# Shaping a minibinder against an Eggerthellaceae acetyltransferase

The target is an N-acetyltransferase domain-containing protein from Eggerthellaceae.

Target sequence: MPSVIRLCGVNEAMVDKNFAFRSERLSYRGITKEDAEIIVGWRSDPDNYKTFFNRRPITLEEHLAWFTNYLDDMTRYDFMVIDETGAPIGTVGLSGISTDACEISYMIGAKTARGKGYAKEAVRAATQLAFSEFGVRYVDARILPGNHASEKVVEGCGYAEVEHVFRIERADDAGGGCF

Starting minibinder: MLILLIKSLLKHGELFMSPEELERLKREFQEAKARGDEEELKRVFREILAFYRKWRYTNDPHGPANLFNLPAQ

Modelled complex:
């Protein structure tokens, strides 16, 4: 398999985002510009983004601007998750890739694909990719309090809780100061 | 490898750093690179990643998302 860090003959940020891999039931390919509408649809569904750190919808324009910068970013690789029928069902990605570590994130966007163990399979496969292709020593998953479904998925993949972050906010911002 | 990772983040560093922070880290990067100072390159990279990570948490449209309605079995 070619390395995800292959450059196209110039010493610039030409990053090979075409990397692909597979697991038992799923295939993974780098996200493309043509995926924009389905990704935005998943990302902007309120039922989905309620558990995100950035809890708001996004526009197609915002995604496309982001995607241009993403193509240059050697510390980040996002993959479309493809089921056995060839249908896209979500995304999984690695970010903040250093010599030591990276972060994982994922979204099973297609509601008909939920409840089939696909999230756990995708997390396991991308975690293995992080170890084998990027050589990181560990992978972090940052999960908001109360997102017990995600906690169970990563724990099922062998992740262990390593820290909590506690925050106090000024009480005089009653409309949103607690967040 | 480290140099290339740093360059890729700095290319669009205005997304996650102030102009002052970005200019400082660009200078520190170039100075460390010119000296071949691997430990300073690692320090610069860690600081850039800290800004990048903060942005991912707050303003990145595709920041951490960890979503499913039902847990995997």
């Amino acid at each position: 398999m070619p390395s995800v860090i292959r450059l196209c003959g110039v010493n610039e940020a030409m990053v090979d985002k075409n990397f692909a891999f597979r697991s038992e039931r799923l295939s993974y390919r780098g996200i493309t510009k043509e995926d924009a509408e389905i990704i935005v649809g998943w990302r902007s569904d309120p039922d989905n983004y309620k558990t995100f750190f950035n809890r708001r919808p996004i526009t197609l324009e915002e995604h496309l601007a982001w995607f241009t910068n993403y193509l240059d970013d050697m510390t980040r690789y996002d993959f479309m998750v493809i089921d056995e029928t060839g249908a896209p069902i979500g995304t999984v990605g690695l970010s903040g890739i250093s010599t030591d570590a990276c972060e994982i994130s994922y979204m099973i966007g297609a509601k008909t694909a939920r409840g089939k163990g696909y999230a756990k399979e995708a997390v396991r496969a991308a975690t293995q990719l992080a170890f084998s292709e990027f050589g990181v020593r560990y992978v972090d998953a940052r999960i908001l309090p109360g997102n017990h479904a995600s906690e169970k998925v990563v724990e099922g993949c062998g992740y262990a809780e390593v820290e909590h972050v506690f925050r106090i906010e000024r009480a005089d911002d009653a409309g949103g100061g607690c967040f | 490898m480290l140099i290339l990772l740093i360059k890729s983040l700095l290319k669009h560093g205005e997304l996650f750093m102030s102009p002052e922070e970005l200019e400082r880290l660009k200078r520190e990067f170039q100075e460390a690179k010119a000296r071949g100072d691997e430990e300073e390159l690692k320090r610069v990279f860690r600081e850039i990643l800290a800004f990048y990570r903060k942005w991912r948490y707050t303003n990145d449209p595709h920041g951490p998302a960890n979503l499913f309605n039902l847990p995997a079995q």

The structures and binding effects described here may be plausible, but all are predicted and none is measured.

## The edge of helix 3 and the helix 1 contact

The first design carries N59L. Binder Asn59, in helix 3, only grazes target Asn54 and Arg56. Computed binding goes up, and the design becomes the parent sequence. Leu59 is just as peripheral, but binder Tyr57 gains a hydrogen bond to target Arg142, so the benefit may be indirect.

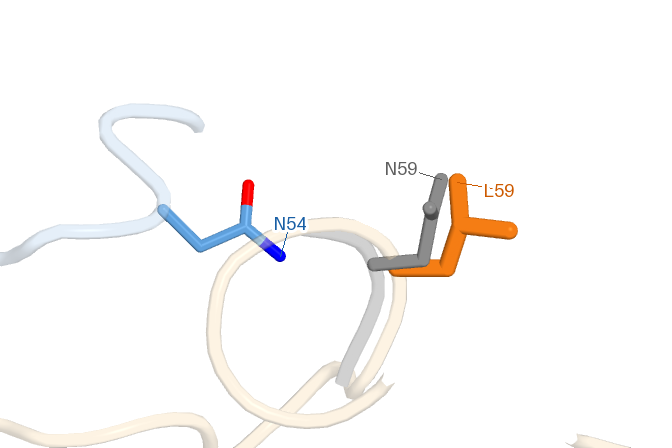
N59L beside target Asn54, with the old side chain in gray, the new one in orange and the target's residues in blue. In every panel, a dashed line is a polar contact in that particular model; the text counts only contacts that most of the models share.

L9D replaces a helix 1 leucine that rests against target Thr75. This design scores far below the parent sequence, and no reliable binding pose emerges. A carboxylate is costly to shield from water, which probably makes it a poor substitute for a leucine used in packing.

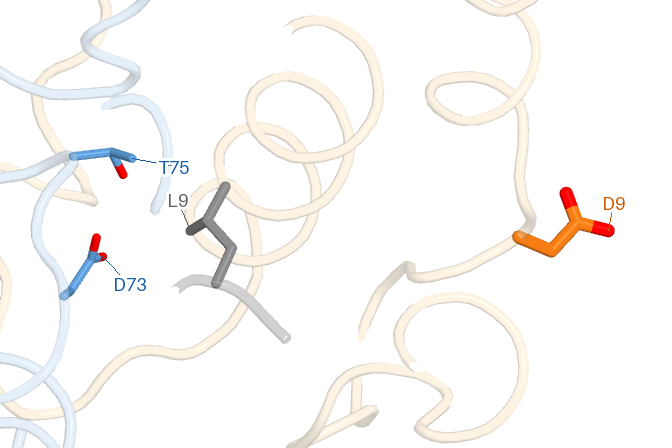
L9D laid onto the parent's pose, with target Asp73 and Thr75.

## The C-terminal loop

In N69F, the binder gives up an asparagine that lies against target Arg114 and hydrogen-bonds to the backbone of Gly115. Computed binding is essentially unchanged, so the parent sequence stays. Phe69 contacts target Gly109 and Arg114, perhaps making up in packing for the lost hydrogen bond.

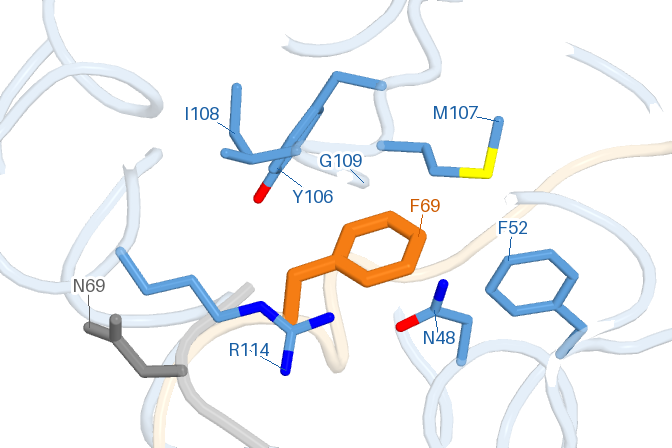
N69F near target Gly109 and Arg114, with the old binder laid onto the new pose.

The next design combines F45M+H62D. Binder Phe45, in helix 3, touches target Thr75 and Ser98. Binder His62 nestles among target Arg43, Ile58, His63 and Trp66, hydrogen-bonding to His63 and, through its own backbone, to Arg76. The calculation strongly disfavors the pair. The pose shifts: Met45 keeps only Ser98, and Asp62 moves over to target Phe52, Phe53 and Asn54. Leaving the histidine's pocket is a plausible cause, though Met45 may contribute.

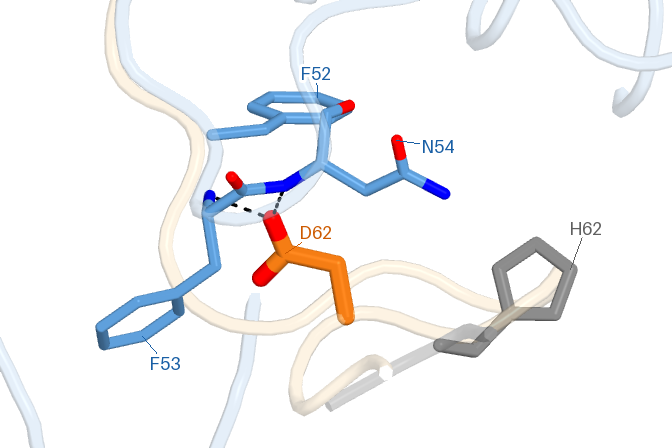
H62D with target Phe52, Phe53 and Asn54, the old binder laid onto the new pose.

H62Y changes that same histidine alone, in its pocket by target His63 and Trp66. Computed binding drops sharply. Tyr62 keeps the histidine's contacts and even adds target Ile39, so the contacts do not explain the loss. The pocket may be particular about the size and polarity of the histidine ring.

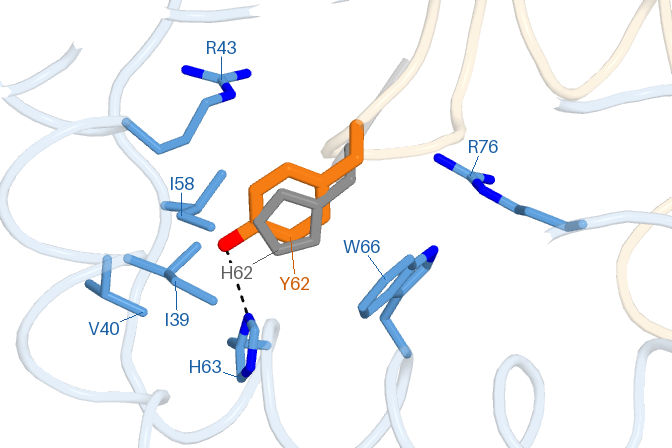
H62Y among target Ile39, Arg43, Ile58, His63, Trp66 and Arg76.

P61D+N66Y alters the binder's loop on either side of His62. Pro61 leans on target Ile58 and Trp66, with a backbone hydrogen bond to Arg43. Binder Asn66 lies against target Tyr106 and hydrogen-bonds to the Arg142 backbone, while its own backbone bonds to Asn147 and Ser150. The design falls far below the parent sequence and has no dependable pose. Losing proline's rigidity or crowding the asparagine's polar site could each be responsible.

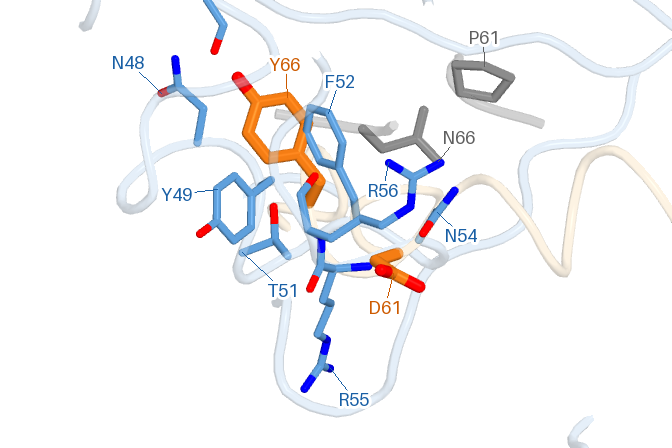
P61D+N66Y laid onto the parent's pose, with target residues including Asn48, Phe52, Asn54 and Arg56.

Further along the loop comes L67N+P71D. Binder Leu67 contacts target Asn48 and Met107 and pairs backbone to backbone with Tyr106, while binder Pro71 only brushes target Lys50. The calculation favors this design, making it the new parent sequence. Asn67 touches target Asn48, Phe52 and Met107 and adds hydrogen bonds to Asn48 and the Ile108 backbone. Asp71 sits loosely near target Arg114. An amide seems to suit the polar groups around position 67, although neither replacement is tested alone.

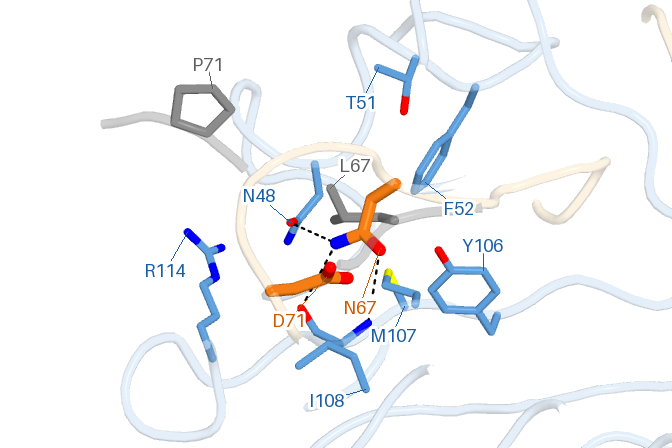
L67N+P71D with target Asn48, Phe52, Tyr106, Met107, Ile108 and Arg114.

## Where the helices and the loop meet the target

H12I+F68L changes both ends of the binder. His12, in helix 1, touches and hydrogen-bonds to target Asn69 and Asp72, and the loop's Phe68 rests on target Ala149. Computed binding rises, and both replacements join the parent sequence. Ile12 lies against target Asn69 and Asp73, while Leu68 only skims Tyr106, Ala149, Ser150 and Val153. Binder Leu4, Ser8 and Arg56 also lose some packing, so the contacts offer no clear reason for the gain. The His12 hydrogen bonds and the Phe68 ring do appear dispensable.

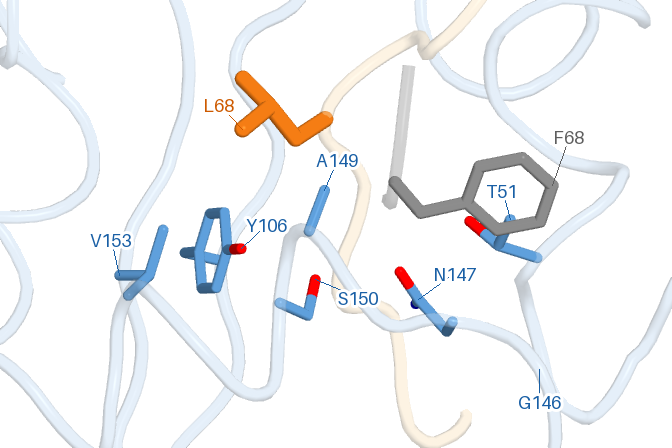
F68L near target Tyr106, Ala149, Ser150 and Val153.

F45W+N67Q enlarges two binder side chains. Phe45 now contacts target Ser98, and Asn67 hydrogen-bonds to target Asn48 and to the backbones of Tyr106 and Ile108. The design scores below the parent sequence. Trp45 reaches target Thr75 as well as Ser98, but binder Leu5 loses its hold on target Met74 and Thr75. Gln67 keeps its packing and makes a backbone bond to target Ser150, yet drops the asparagine's hydrogen bonds. Its extra methylene may misplace the amide, though the tryptophan could share the blame.

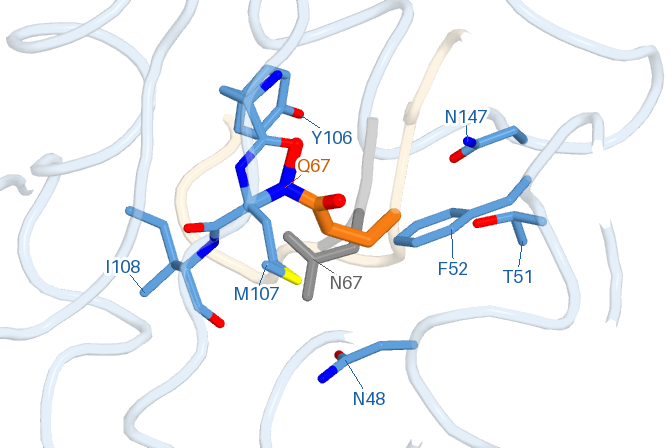
N67Q with target Asn48, Phe52, Tyr106, Met107 and Ile108.

In P61G+N69H, the binder residues replaced are the proline against target Ile58, Glu62 and Trp66 and the asparagine beside target Arg114. Computed binding goes down steeply, with no trustworthy pose. Because position 69 tolerates phenylalanine, glycine is the likelier culprit: it removes the proline's packing surface and loosens the backbone just before His62.

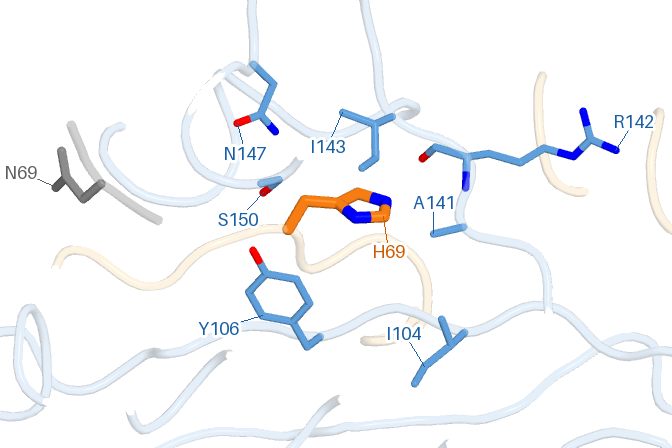
N69H laid onto the parent's pose, with target residues including Tyr106, Arg142, Asn147 and Ser150.

L15K+T58V involves binder Leu15, which meets target Asn69 from helix 1, and binder Thr58, which lightly touches target Asn54 from helix 3. This combination is heavily disfavored by the calculation. Lys15 and Val58 keep the same neighbors, so local contacts explain little. Elsewhere, binder Arg56 stops packing against target Arg76, and binder Asn66 loses its backbone pairing with target Tyr106, suggesting a disturbance that spreads.

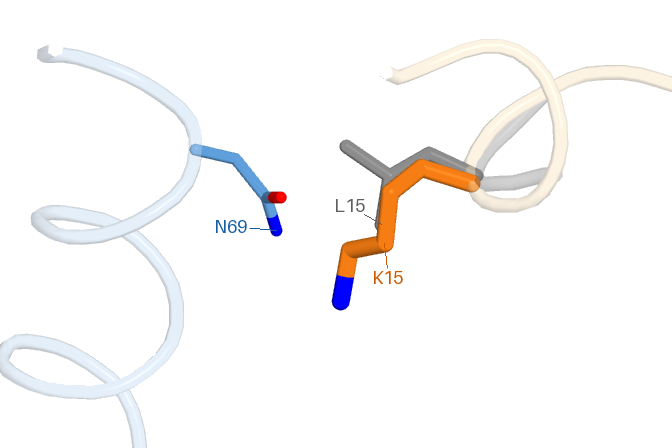
L15K next to target Asn69.

## The pocket around target His63 and Trp66

L59W+H62I replaces binder Leu59, on the fringe of target Asn54 and Arg56, together with the pocket-filling His62. The design lands far below the parent sequence. Trp59 stays marginal, while Ile62 touches only target His63 and Trp66 and makes none of the histidine's hydrogen bonds. Binder Pro64 and Asn67 also lose hydrogen bonds, to target Phe53 and Asn48 respectively. A nonpolar side chain probably cannot stand in for the histidine, although Trp59 may play a part.

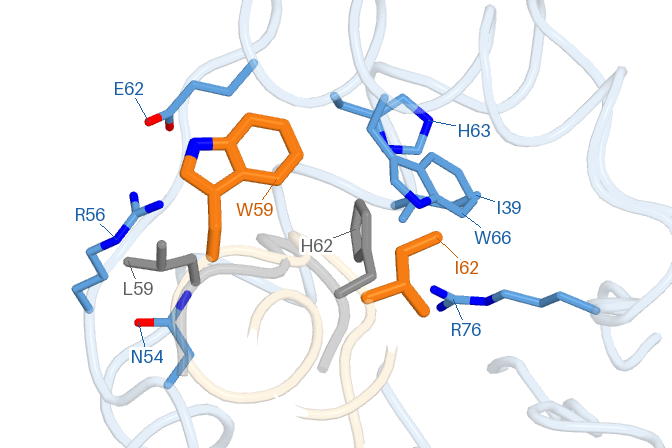
L59W+H62I with target Asn54, Arg56, His63, Trp66 and Arg76.

H62K puts lysine in place of the histidine between target Arg43, Ile58, His63 and Trp66. Computed binding plunges, and the model finds no convincing pose. A positive charge may be unwelcome near target Arg43 and Arg76. Taken with aspartate, tyrosine and isoleucine, the result suggests that this pocket needs histidine's combination of a compact ring and hydrogen-bonding nitrogens.

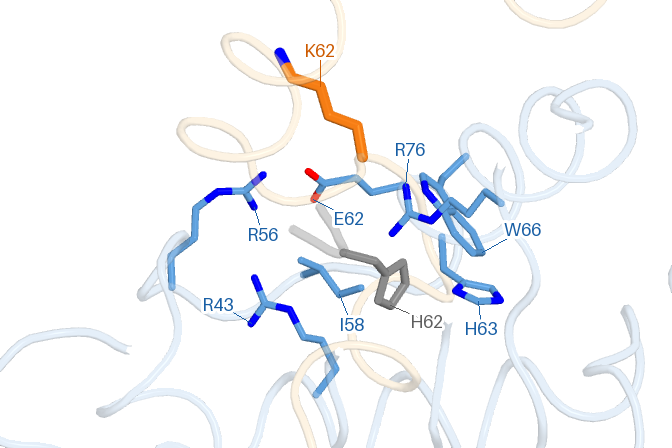
H62K laid onto the parent's pose, with target Arg43, Ile58, His63, Trp66 and Arg76.

## The face of helix 3

The pair L49V+Y57W lies within the binder's helix 3. Leu49 covers target Gly96, and Tyr57 contacts target Phe53, Glu103 and Arg142, hydrogen-bonding to the latter two. The calculation disfavors the design. Val49 makes no lasting target contact, and Trp57 keeps the hydrogen bond to Glu103 but loses both the one to Arg142 and the packing against Phe53. Valine may be too short, tryptophan may fit less well than tyrosine, or both.

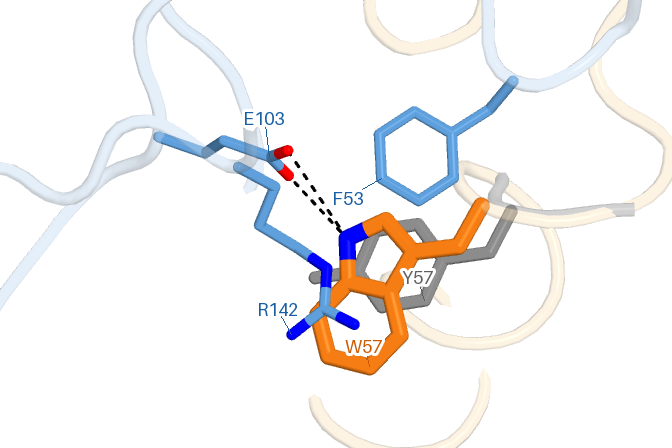
Y57W with target Phe53, Glu103 and Arg142.

L49F alone changes the binder leucine over target Gly96. It scores below the parent sequence. Phe49 still touches Gly96, but binder Arg56, Tyr57 and Pro61 lose packing against target Arg76, Glu103 and Ile58 respectively, and binder Arg53 comes near the like-charged target Arg142. The ring may nudge the helix out of place, and together with valine it points to leucine as the best-fitting size tried.

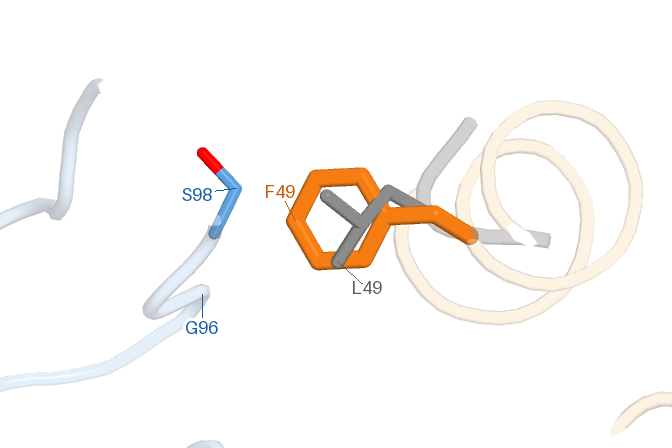
L49F beside target Gly96 and Ser98.

## What the target wants from a binder

The best design carries N59L+L67N+P71D+H12I+F68L. It scores far above the starting minibinder, and its interface is predicted with confidence.

Final sequence: MLILLIKSLLKIGELFMSPEELERLKREFQEAKARGDEEELKRVFREILAFYRKWRYTLDPHGPANNLNLDAQ

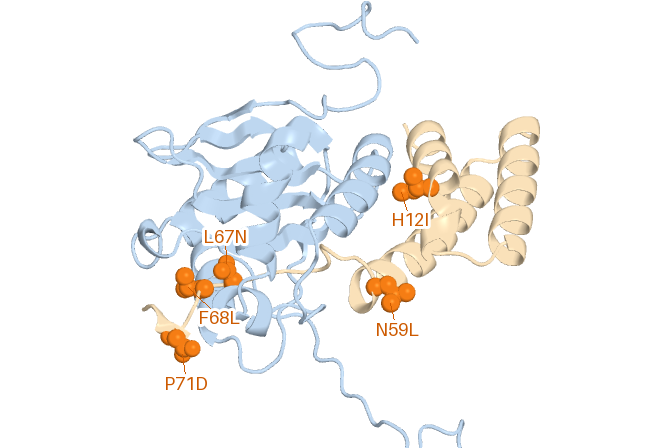
The whole final complex, with the target in pale blue, the binder in pale orange and side chains that differ from the start as orange spheres.

Above all, the predictions favor keeping the binder's loop intact. His62 belongs in the pocket of target Arg43, Ile58, His63 and Trp66, with a rigid Pro61 beside it and Asp60 forming a salt bridge to target Arg76. Small amides appear to suit binder positions 66 and 67, where they hydrogen-bond to target Asn48 and the backbones of Tyr106, Ile108 and Arg142.

On the binder's helices, the predictions favor Leu9 against target Thr75, Leu49 over Gly96 and Tyr57 between Glu103 and Arg142. They also favor leucine at 59 and, as a pair, Ile12 with Leu68. Position 69 accepts either asparagine or phenylalanine.

The changes to avoid are any of the tested replacements of His62, a negative charge at position 9 and an aromatic ring at 49. On the weaker evidence of paired replacements, the calculation also argues against removing Pro61, enlarging Asn66 or Asn67, replacing Phe45, and combining Lys15 with Val58.